Designing an antibody Fv against a Streptomyces ANTAR domain-containing protein

How does an antibody grip a surface that mixes hydrocarbon, charge and bare backbone? That is the problem posed by this site on an ANTAR domain-containing protein from Streptomyces, where strands bearing aliphatic and charged side chains adjoin a loop rich in glycine and proline.

Target: MSVSTCPAVGTPDSSPLPLSRIAAAPLPELLASVNGKVVDGPDLPGVGGGMIERAGRVVFAMRPQQPAEERDLLVRQLLAHREGYSRDEVQAAFAAL

Starting design: VH: QVQLQESGPGLVKPSETLSLTCTVSGFSISGYSWHWVRQAPGKGLEWLGVINSSGKTKYNTPFTSRLTISVDTSKNQFSLKLSSVTAADTAVYYCARLYLWAFDHWGQGTLVTVSS VL: EIVLTQSPDFQSVTPKEKVTITCRASQSDEYFLHWYQQKPDQSPKLLIKHISTLESGIPSRFSGSGSGTDFTLTINSLEAEDAATYYCQQLERMPVTFGQGTKLEIK

Modelled complex:
Amino acid sequence: MSVSTCPAVGTPDSSPLPLSRIAAAPLPELLASVNGKVVDGPDLPGVGGGMIERAGRVVFAMRPQQPAEERDLLVRQLLAHREGYSRDEVQAAFAAL
Amino acid sequence: QVQLQESGPGLVKPSETLSLTCTVSGFSISGYSWHWVRQAPGKGLEWLGVINSSGKTKYNTPFTSRLTISVDTSKNQFSLKLSSVTAADTAVYYCARLYLWAFDHWGQGTLVTVSS
Amino acid sequence: EIVLTQSPDFQSVTPKEKVTITCRASQSDEYFLHWYQQKPDQSPKLLIKHISTLESGIPSRFSGSGSGTDFTLTINSLEAEDAATYYCQQLERMPVTFGQGTKLEIK
């Protein structure tokens, strides 16, 4: 269990991202849609990453030296949780890839 | 309503081992990182170390030879042992939960005095 | 290790005044700077996370700002209950470190 998530603190967007797009769209496109940025976070045991909202930007703070594929998947999972999708919905959508 | 509660002896003799347990209630210990922080009387906060639910740890450098943090997920507890204590180890000891890189829940703290 | 230096160490203040506490980091911190309040004989309480996000249940008179190495906690109109010691804390880089604290007393 290496995922840390933040409950959404900012105001809701005008339209939510569909889960199918979160699962399949190119990551740079998804990041742009939320004014998002991926950065290295601290190297804590068992923490793969988390999401921070600050100054109108969504920041995905990920474990340093994390494999790119693992990072991509986790960022998409964090984004899906931010959009309000349940854990079961996210697991089902990502398993169907 | 997450609650953390430290427990253990309040008096420890020099050269012996300080041993504390943090009991977590209202929430599962799995999925978060769990920390020990201490505060010597009249002084600031000092981070000691972290453990996750699978037992992986990281310790602050001055304590790597003396500190052991452990977890018992079946009891929803994590523990601290600090060996070879001196008067400099007298402090209030806090357990804390880290969430999104900030300590959002703290135990009430327990004073441990190292004295002959 | 990132050293956090707070200023001032202590301040005696009048109710309703604006109070500013600073925290200077020895290395840049972009997102992982937090503020805690600790009243006498109590555990620390998270006030502000990620530089400027107010924790749930914290009065809006508290605010945080800053970037790079310089960060500020502001109490816009001091209340008597705000007499406490305030700590900044970083986790940009392990190990976790805290500032030395700023004690506020009421005149």

All structures and outcomes here are computed predictions, not measurements. Binder residues are marked HC (heavy chain) or LC (light chain), and unmarked residues belong to the target. Numbering runs sequentially along each chain. Each design is compared with the parent, the best design so far.

1. Should HC V50L be avoided? Result: Not necessarily; predicted binding is about the same. Leucine rests against Pro45 as valine does. HC Asn52 trades its Pro45 packing for a hydrogen bond to that residue's backbone, and HC Lys58 loses its salt bridge to Asp43. The parent stays.

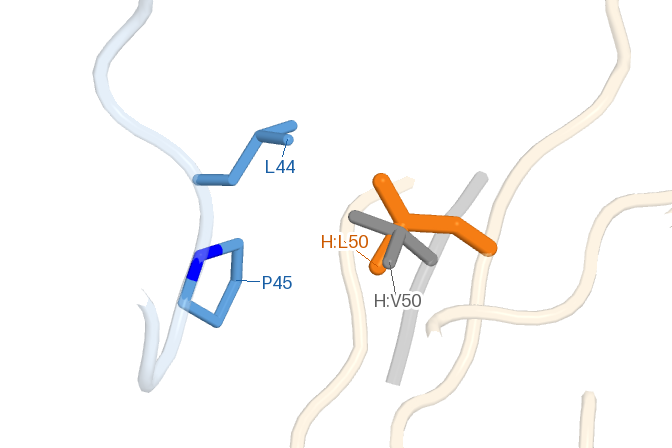
HC V50L is shown near Leu44 and Pro45, with the old side chain gray, the new one orange and target residues blue. Throughout, dashed lines are the polar contacts of just the one model drawn; the description keeps to bonds found in a majority of the models.

2. Does the HC V50S/LC F32L variant gain or lose affinity? Result: It loses a great deal of predicted affinity. In the parent, HC Val50 meets Pro45, while LC Phe32 covers Gly41, Pro42, Ile52 and Ala61. The variant cannot be placed reliably, so lost hydrophobic packing is only a plausible cause, and neither edit can be singled out. Both are dropped.

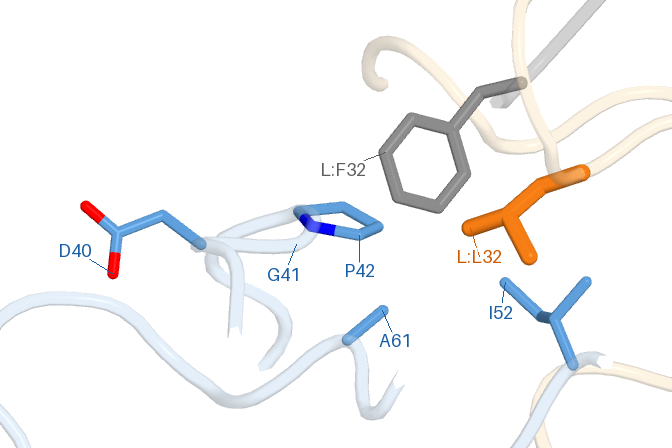
LC F32L is shown with Gly41, Pro42, Ile52 and Ala61.

3. Does HC N52H favour or disfavour binding? Result: It favours binding in the model. In CDR-H2, histidine keeps asparagine's contact with Pro45 and also reaches Gly46, hydrogen bonding to its backbone. Glycine leaves its backbone accessible, which probably suits a polar ring. Although LC Ile51 loses its packing against Arg54, this design becomes the parent.

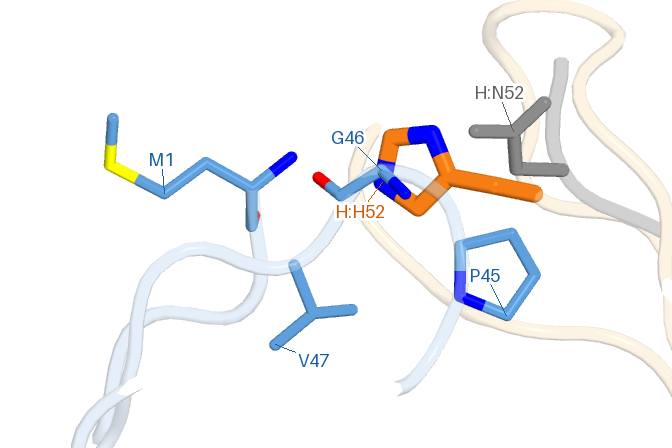
HC N52H is shown with Pro45, Gly46 and Val47.

4. Is HC L100N deleterious to binding? Result: No, it is predicted to be neutral. The CDR-H3 leucine only grazes Met51, whereas asparagine lies against it and hydrogen bonds to its backbone. LC Thr53 also gains a bond to the Glu53 backbone, but HC Lys58 loses one to the Asp43 backbone, perhaps offsetting the gains. The parent stays.

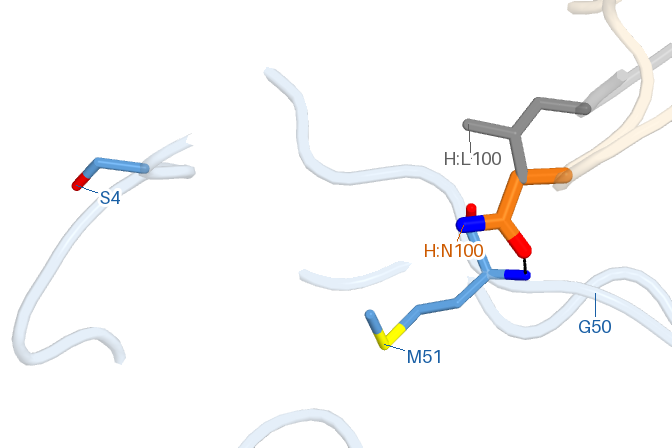
HC L100N is shown with Gly50 and Met51.

5. Should HC G31R/S33I be avoided? Result: Yes, predicted binding drops. In CDR-H1, HC position 31 makes no lasting contact as either residue. HC Ile33 packs against Leu44 and Val47, where serine only brushes the loop, while HC Lys56 loses Pro45. With packing also gained elsewhere, the contacts do not readily explain the drop. Neither edit is kept.

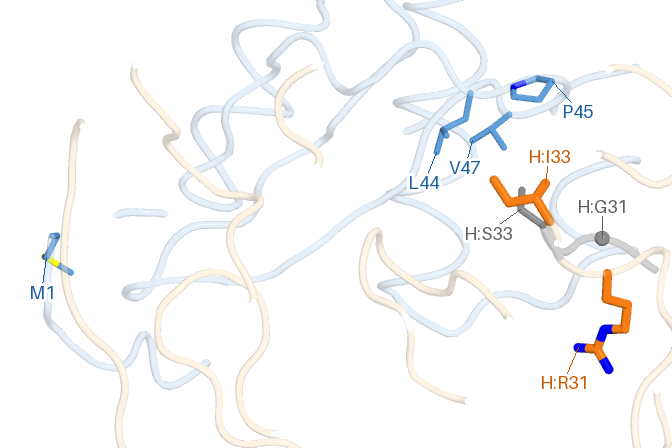
HC G31R/S33I is shown with Leu44, Pro45 and Val47.

6. Does the HC K56N/LC L91I variant gain or lose affinity? Result: Neither; computed affinity is essentially unchanged. HC Asn56 gives up most of lysine's contact with Pro45, and HC Leu98 leaves Leu44. In CDR-L3, isoleucine covers Pro42 and Leu44 just as leucine does. The parent stays.

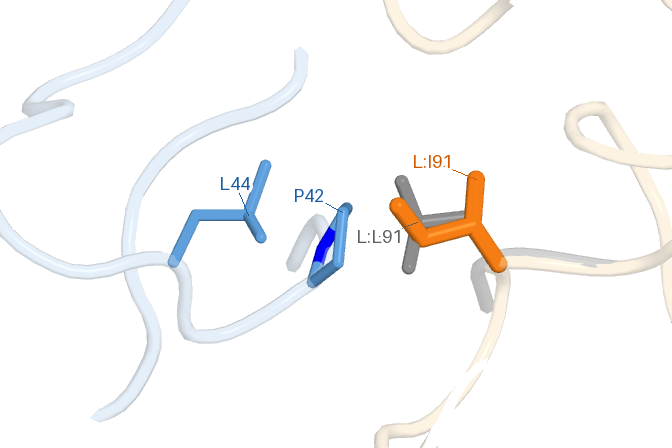
LC L91I is shown with Pro42 and Leu44.

7. Does HC L100N/LC T53V favour or disfavour binding? Result: It favours predicted binding. HC Asn100 again bonds to the Met51 backbone. In CDR-L2, valine packs against Arg54, which threonine hardly reaches, and the LC Glu30 backbone gains a hydrogen bond to that arginine. Since HC L100N alone is neutral, the valine appears to make the difference, by itself or with the asparagine, perhaps by suiting arginine's hydrocarbon stem. Both edits enter the parent.

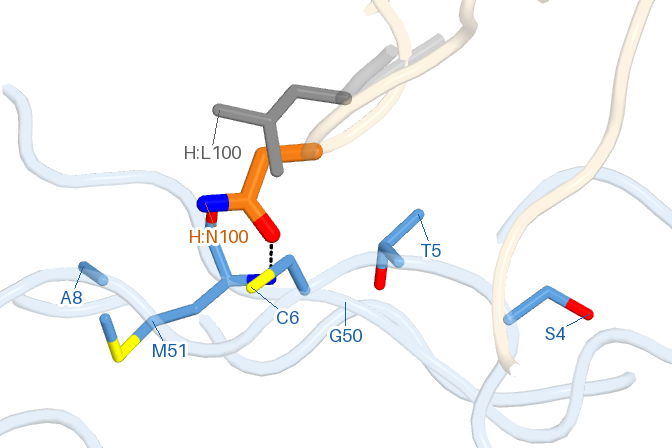
HC L100N is shown with Cys6, Gly50 and Met51.

8. Is HC W101Y/LC F32Q deleterious to binding? Result: No, it is neutral in the model. In CDR-H3, tyrosine keeps much of tryptophan's packing, loses Val47 and Ile52, and hydrogen bonds to the backbones of Gly50 and Ala61. LC Gln32 only skims the patch that phenylalanine covers. The new bonds may compensate for the lost packing. The parent stays.

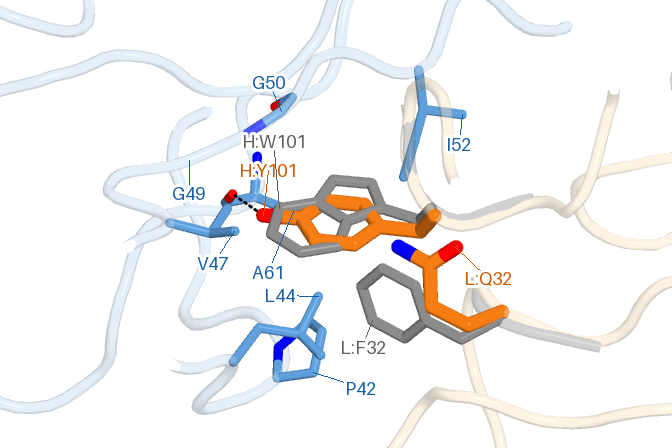
HC W101Y/LC F32Q is shown with Pro42, Gly50, Ile52 and Ala61.

9. Should LC Y31G/F32P be avoided? Result: Yes, predicted binding drops sharply. LC Tyr31 spans Val39, Ile52, Arg54 and Val59, and glycine retains almost none of this. LC Pro32 keeps only Ile52 among phenylalanine's partners. The binder shifts, and new salt bridges to Lys37 and Asp43 do not rescue it. Losing both CDR-L1 rings probably uncovers the hydrophobic strands, and may reshape the binder loop too. The pair is discarded.

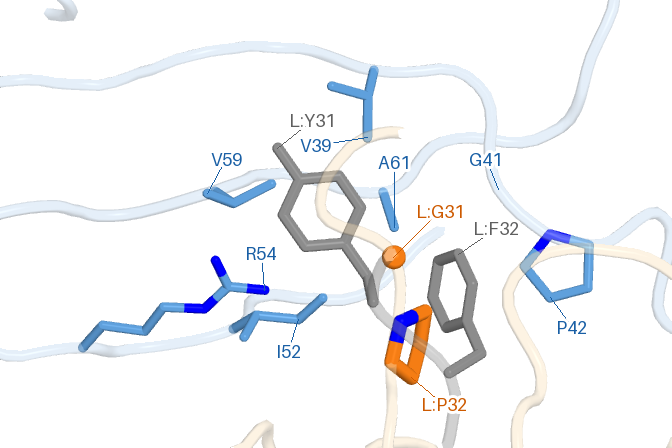
LC Y31G/F32P is shown with Val39, Pro42, Ile52, Arg54 and Val59.

10. Does the HC Y99I/LC H50Q variant gain or lose affinity? Result: It loses predicted affinity. HC Ile99 lacks tyrosine's contact with Cys6. LC Gln50 still meets Ile52, but its backbone no longer bonds to Arg54, and LC Tyr31 also leaves that arginine. Either edit could be responsible, and neither is kept.

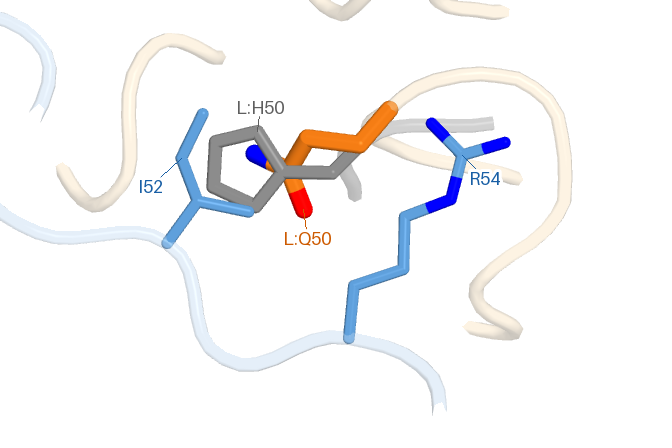
LC H50Q is shown with Ile52 and Arg54.

11. Does HC W101F/LC E92R favour or disfavour binding? Result: It favours computed binding. Phenylalanine gives up Val47 and Gly49 but holds Pro42, Leu44, Gly50, Ile52 and Ala61, and HC Leu98 regains Leu44. LC position 92 only grazes Pro42 before and after. The smaller ring may fit better, or removing a negative charge may help near Asp40 and Asp43. Both edits enter the parent.

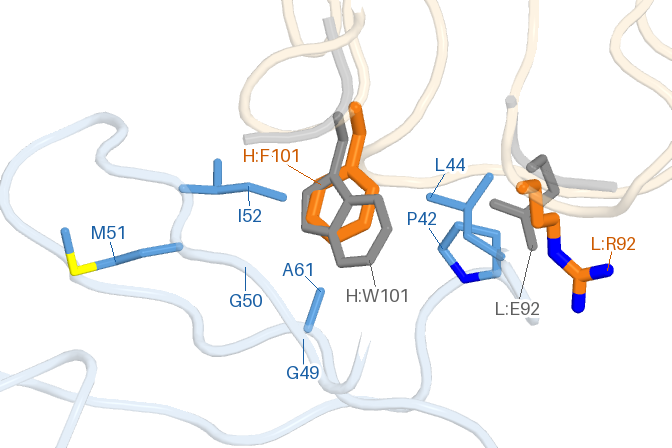
HC W101F/LC E92R is shown with Pro42, Leu44, Ile52 and Ala61.

12. Is HC T57Y/LC M94Y deleterious to binding? Result: No, the predicted effect is neutral. HC position 57 remains at the fringe of Pro45. LC Tyr94 keeps methionine's Leu44 contact and adds Pro45, but HC Leu98 loses Leu44 and LC Leu91 loses Pro42, so the bulk seems merely to redistribute packing. The parent stays.

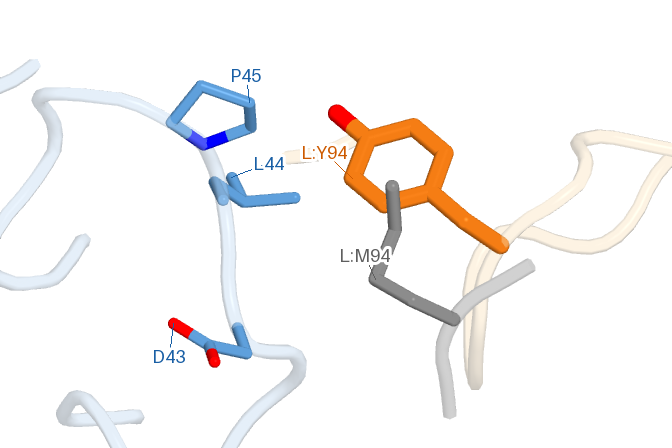
LC M94Y is shown with Asp43, Leu44 and Pro45.

13. Should LC L91I be avoided? Result: Not necessarily; modelled binding holds steady. As in design 6, either aliphatic isomer covers Pro42 and Leu44. A new salt bridge from LC Glu30 to Lys37 brings no evident benefit, and the parent stays.

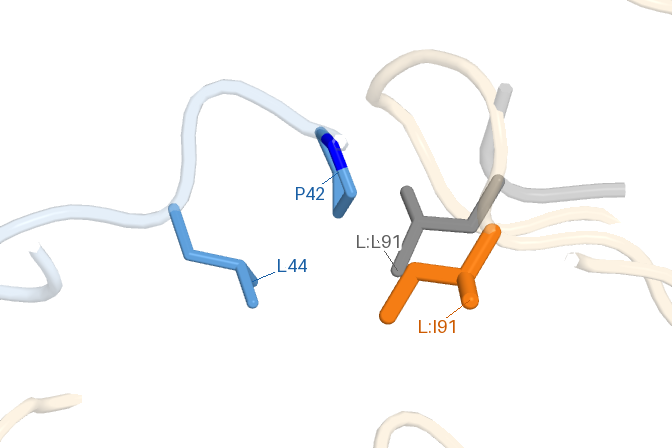
LC L91I is shown beside Pro42 and Leu44.

14. Does the LC I51V/R92Q variant gain or lose affinity? Result: Neither; predicted affinity is about the same. Both positions remain peripheral, valine near Arg54 and glutamine near Asp40, Gly41 and Pro42. HC Lys58 recovers its hydrogen bond and salt bridge with Asp43. A positive charge at LC position 92 thus seems dispensable. The parent stays.

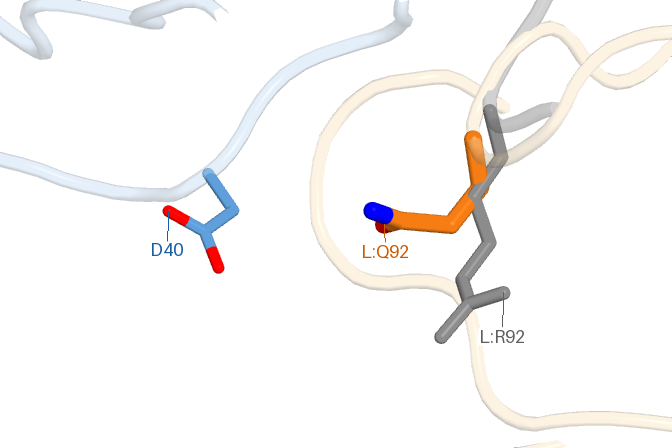
LC R92Q is shown with Asp40.

15. Does HC F101E favour or disfavour binding? Result: It strongly disfavours predicted binding. Glutamate abandons the patch that phenylalanine covers, instead touching Val47 and bonding to the Gly48 backbone. The binder shifts, HC His52 loses Gly46, and HC Leu98 loses Leu44. Burying a carboxylate among nonpolar residues is probably too costly. The edit is dropped.

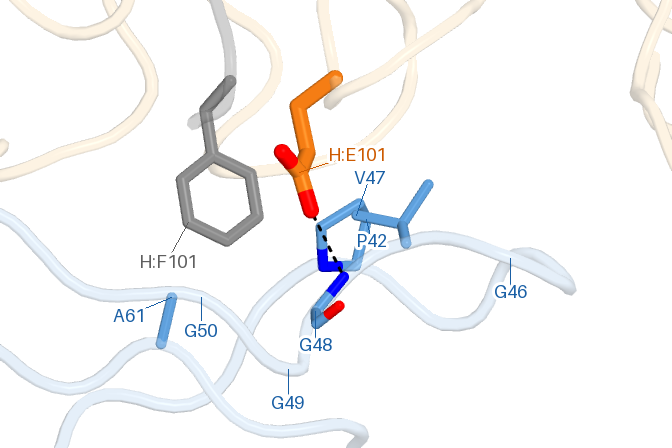
HC F101E is shown with Pro42, Val47, Gly48 and Ala61.

The best overall is design 11, which carries HC N52H/L100N/W101F and LC T53V/E92R. It is predicted to bind far better than the start, with a confidently modelled interface.

Final design: VH: QVQLQESGPGLVKPSETLSLTCTVSGFSISGYSWHWVRQAPGKGLEWLGVIHSSGKTKYNTPFTSRLTISVDTSKNQFSLKLSSVTAADTAVYYCARLYNFAFDHWGQGTLVTVSS VL: EIVLTQSPDFQSVTPKEKVTITCRASQSDEYFLHWYQQKPDQSPKLLIKHISVLESGIPSRFSGSGSGTDFTLTINSLEAEDAATYYCQQLRRMPVTFGQGTKLEIK

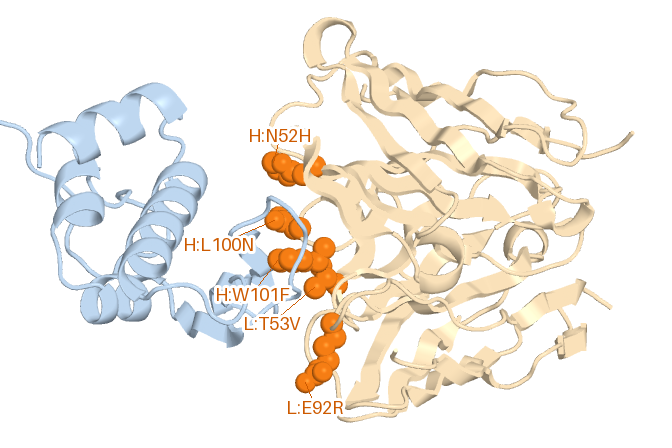
The final complex is shown with the target pale blue, the binder pale orange and side chains that differ from the start as orange spheres.

What, then, does this target want? The predictions favour an aromatic ring at HC position 101, phenylalanine in the best design, over Pro42, Leu44, Gly50, Ile52 and Ala61. LC Tyr31 and LC Phe32 extend that cover across the strands, although LC Gln32 is tolerated alongside HC Tyr101. Hydrophobic side chains at HC positions 50 and 98 and LC positions 91 and 94 line the target loop from Pro42 to Pro45.

Around this centre, the predictions favour HC His52 bonding to the Gly46 backbone, and HC Asn100 at the Met51 backbone combined with LC Val53 against Arg54. Extra salt bridges bring no clear reward. Above all, the predictions argue against glutamate at HC position 101, LC Y31G/F32P and HC V50S/LC F32L, and less severely against HC G31R/S33I and HC Y99I/LC H50Q.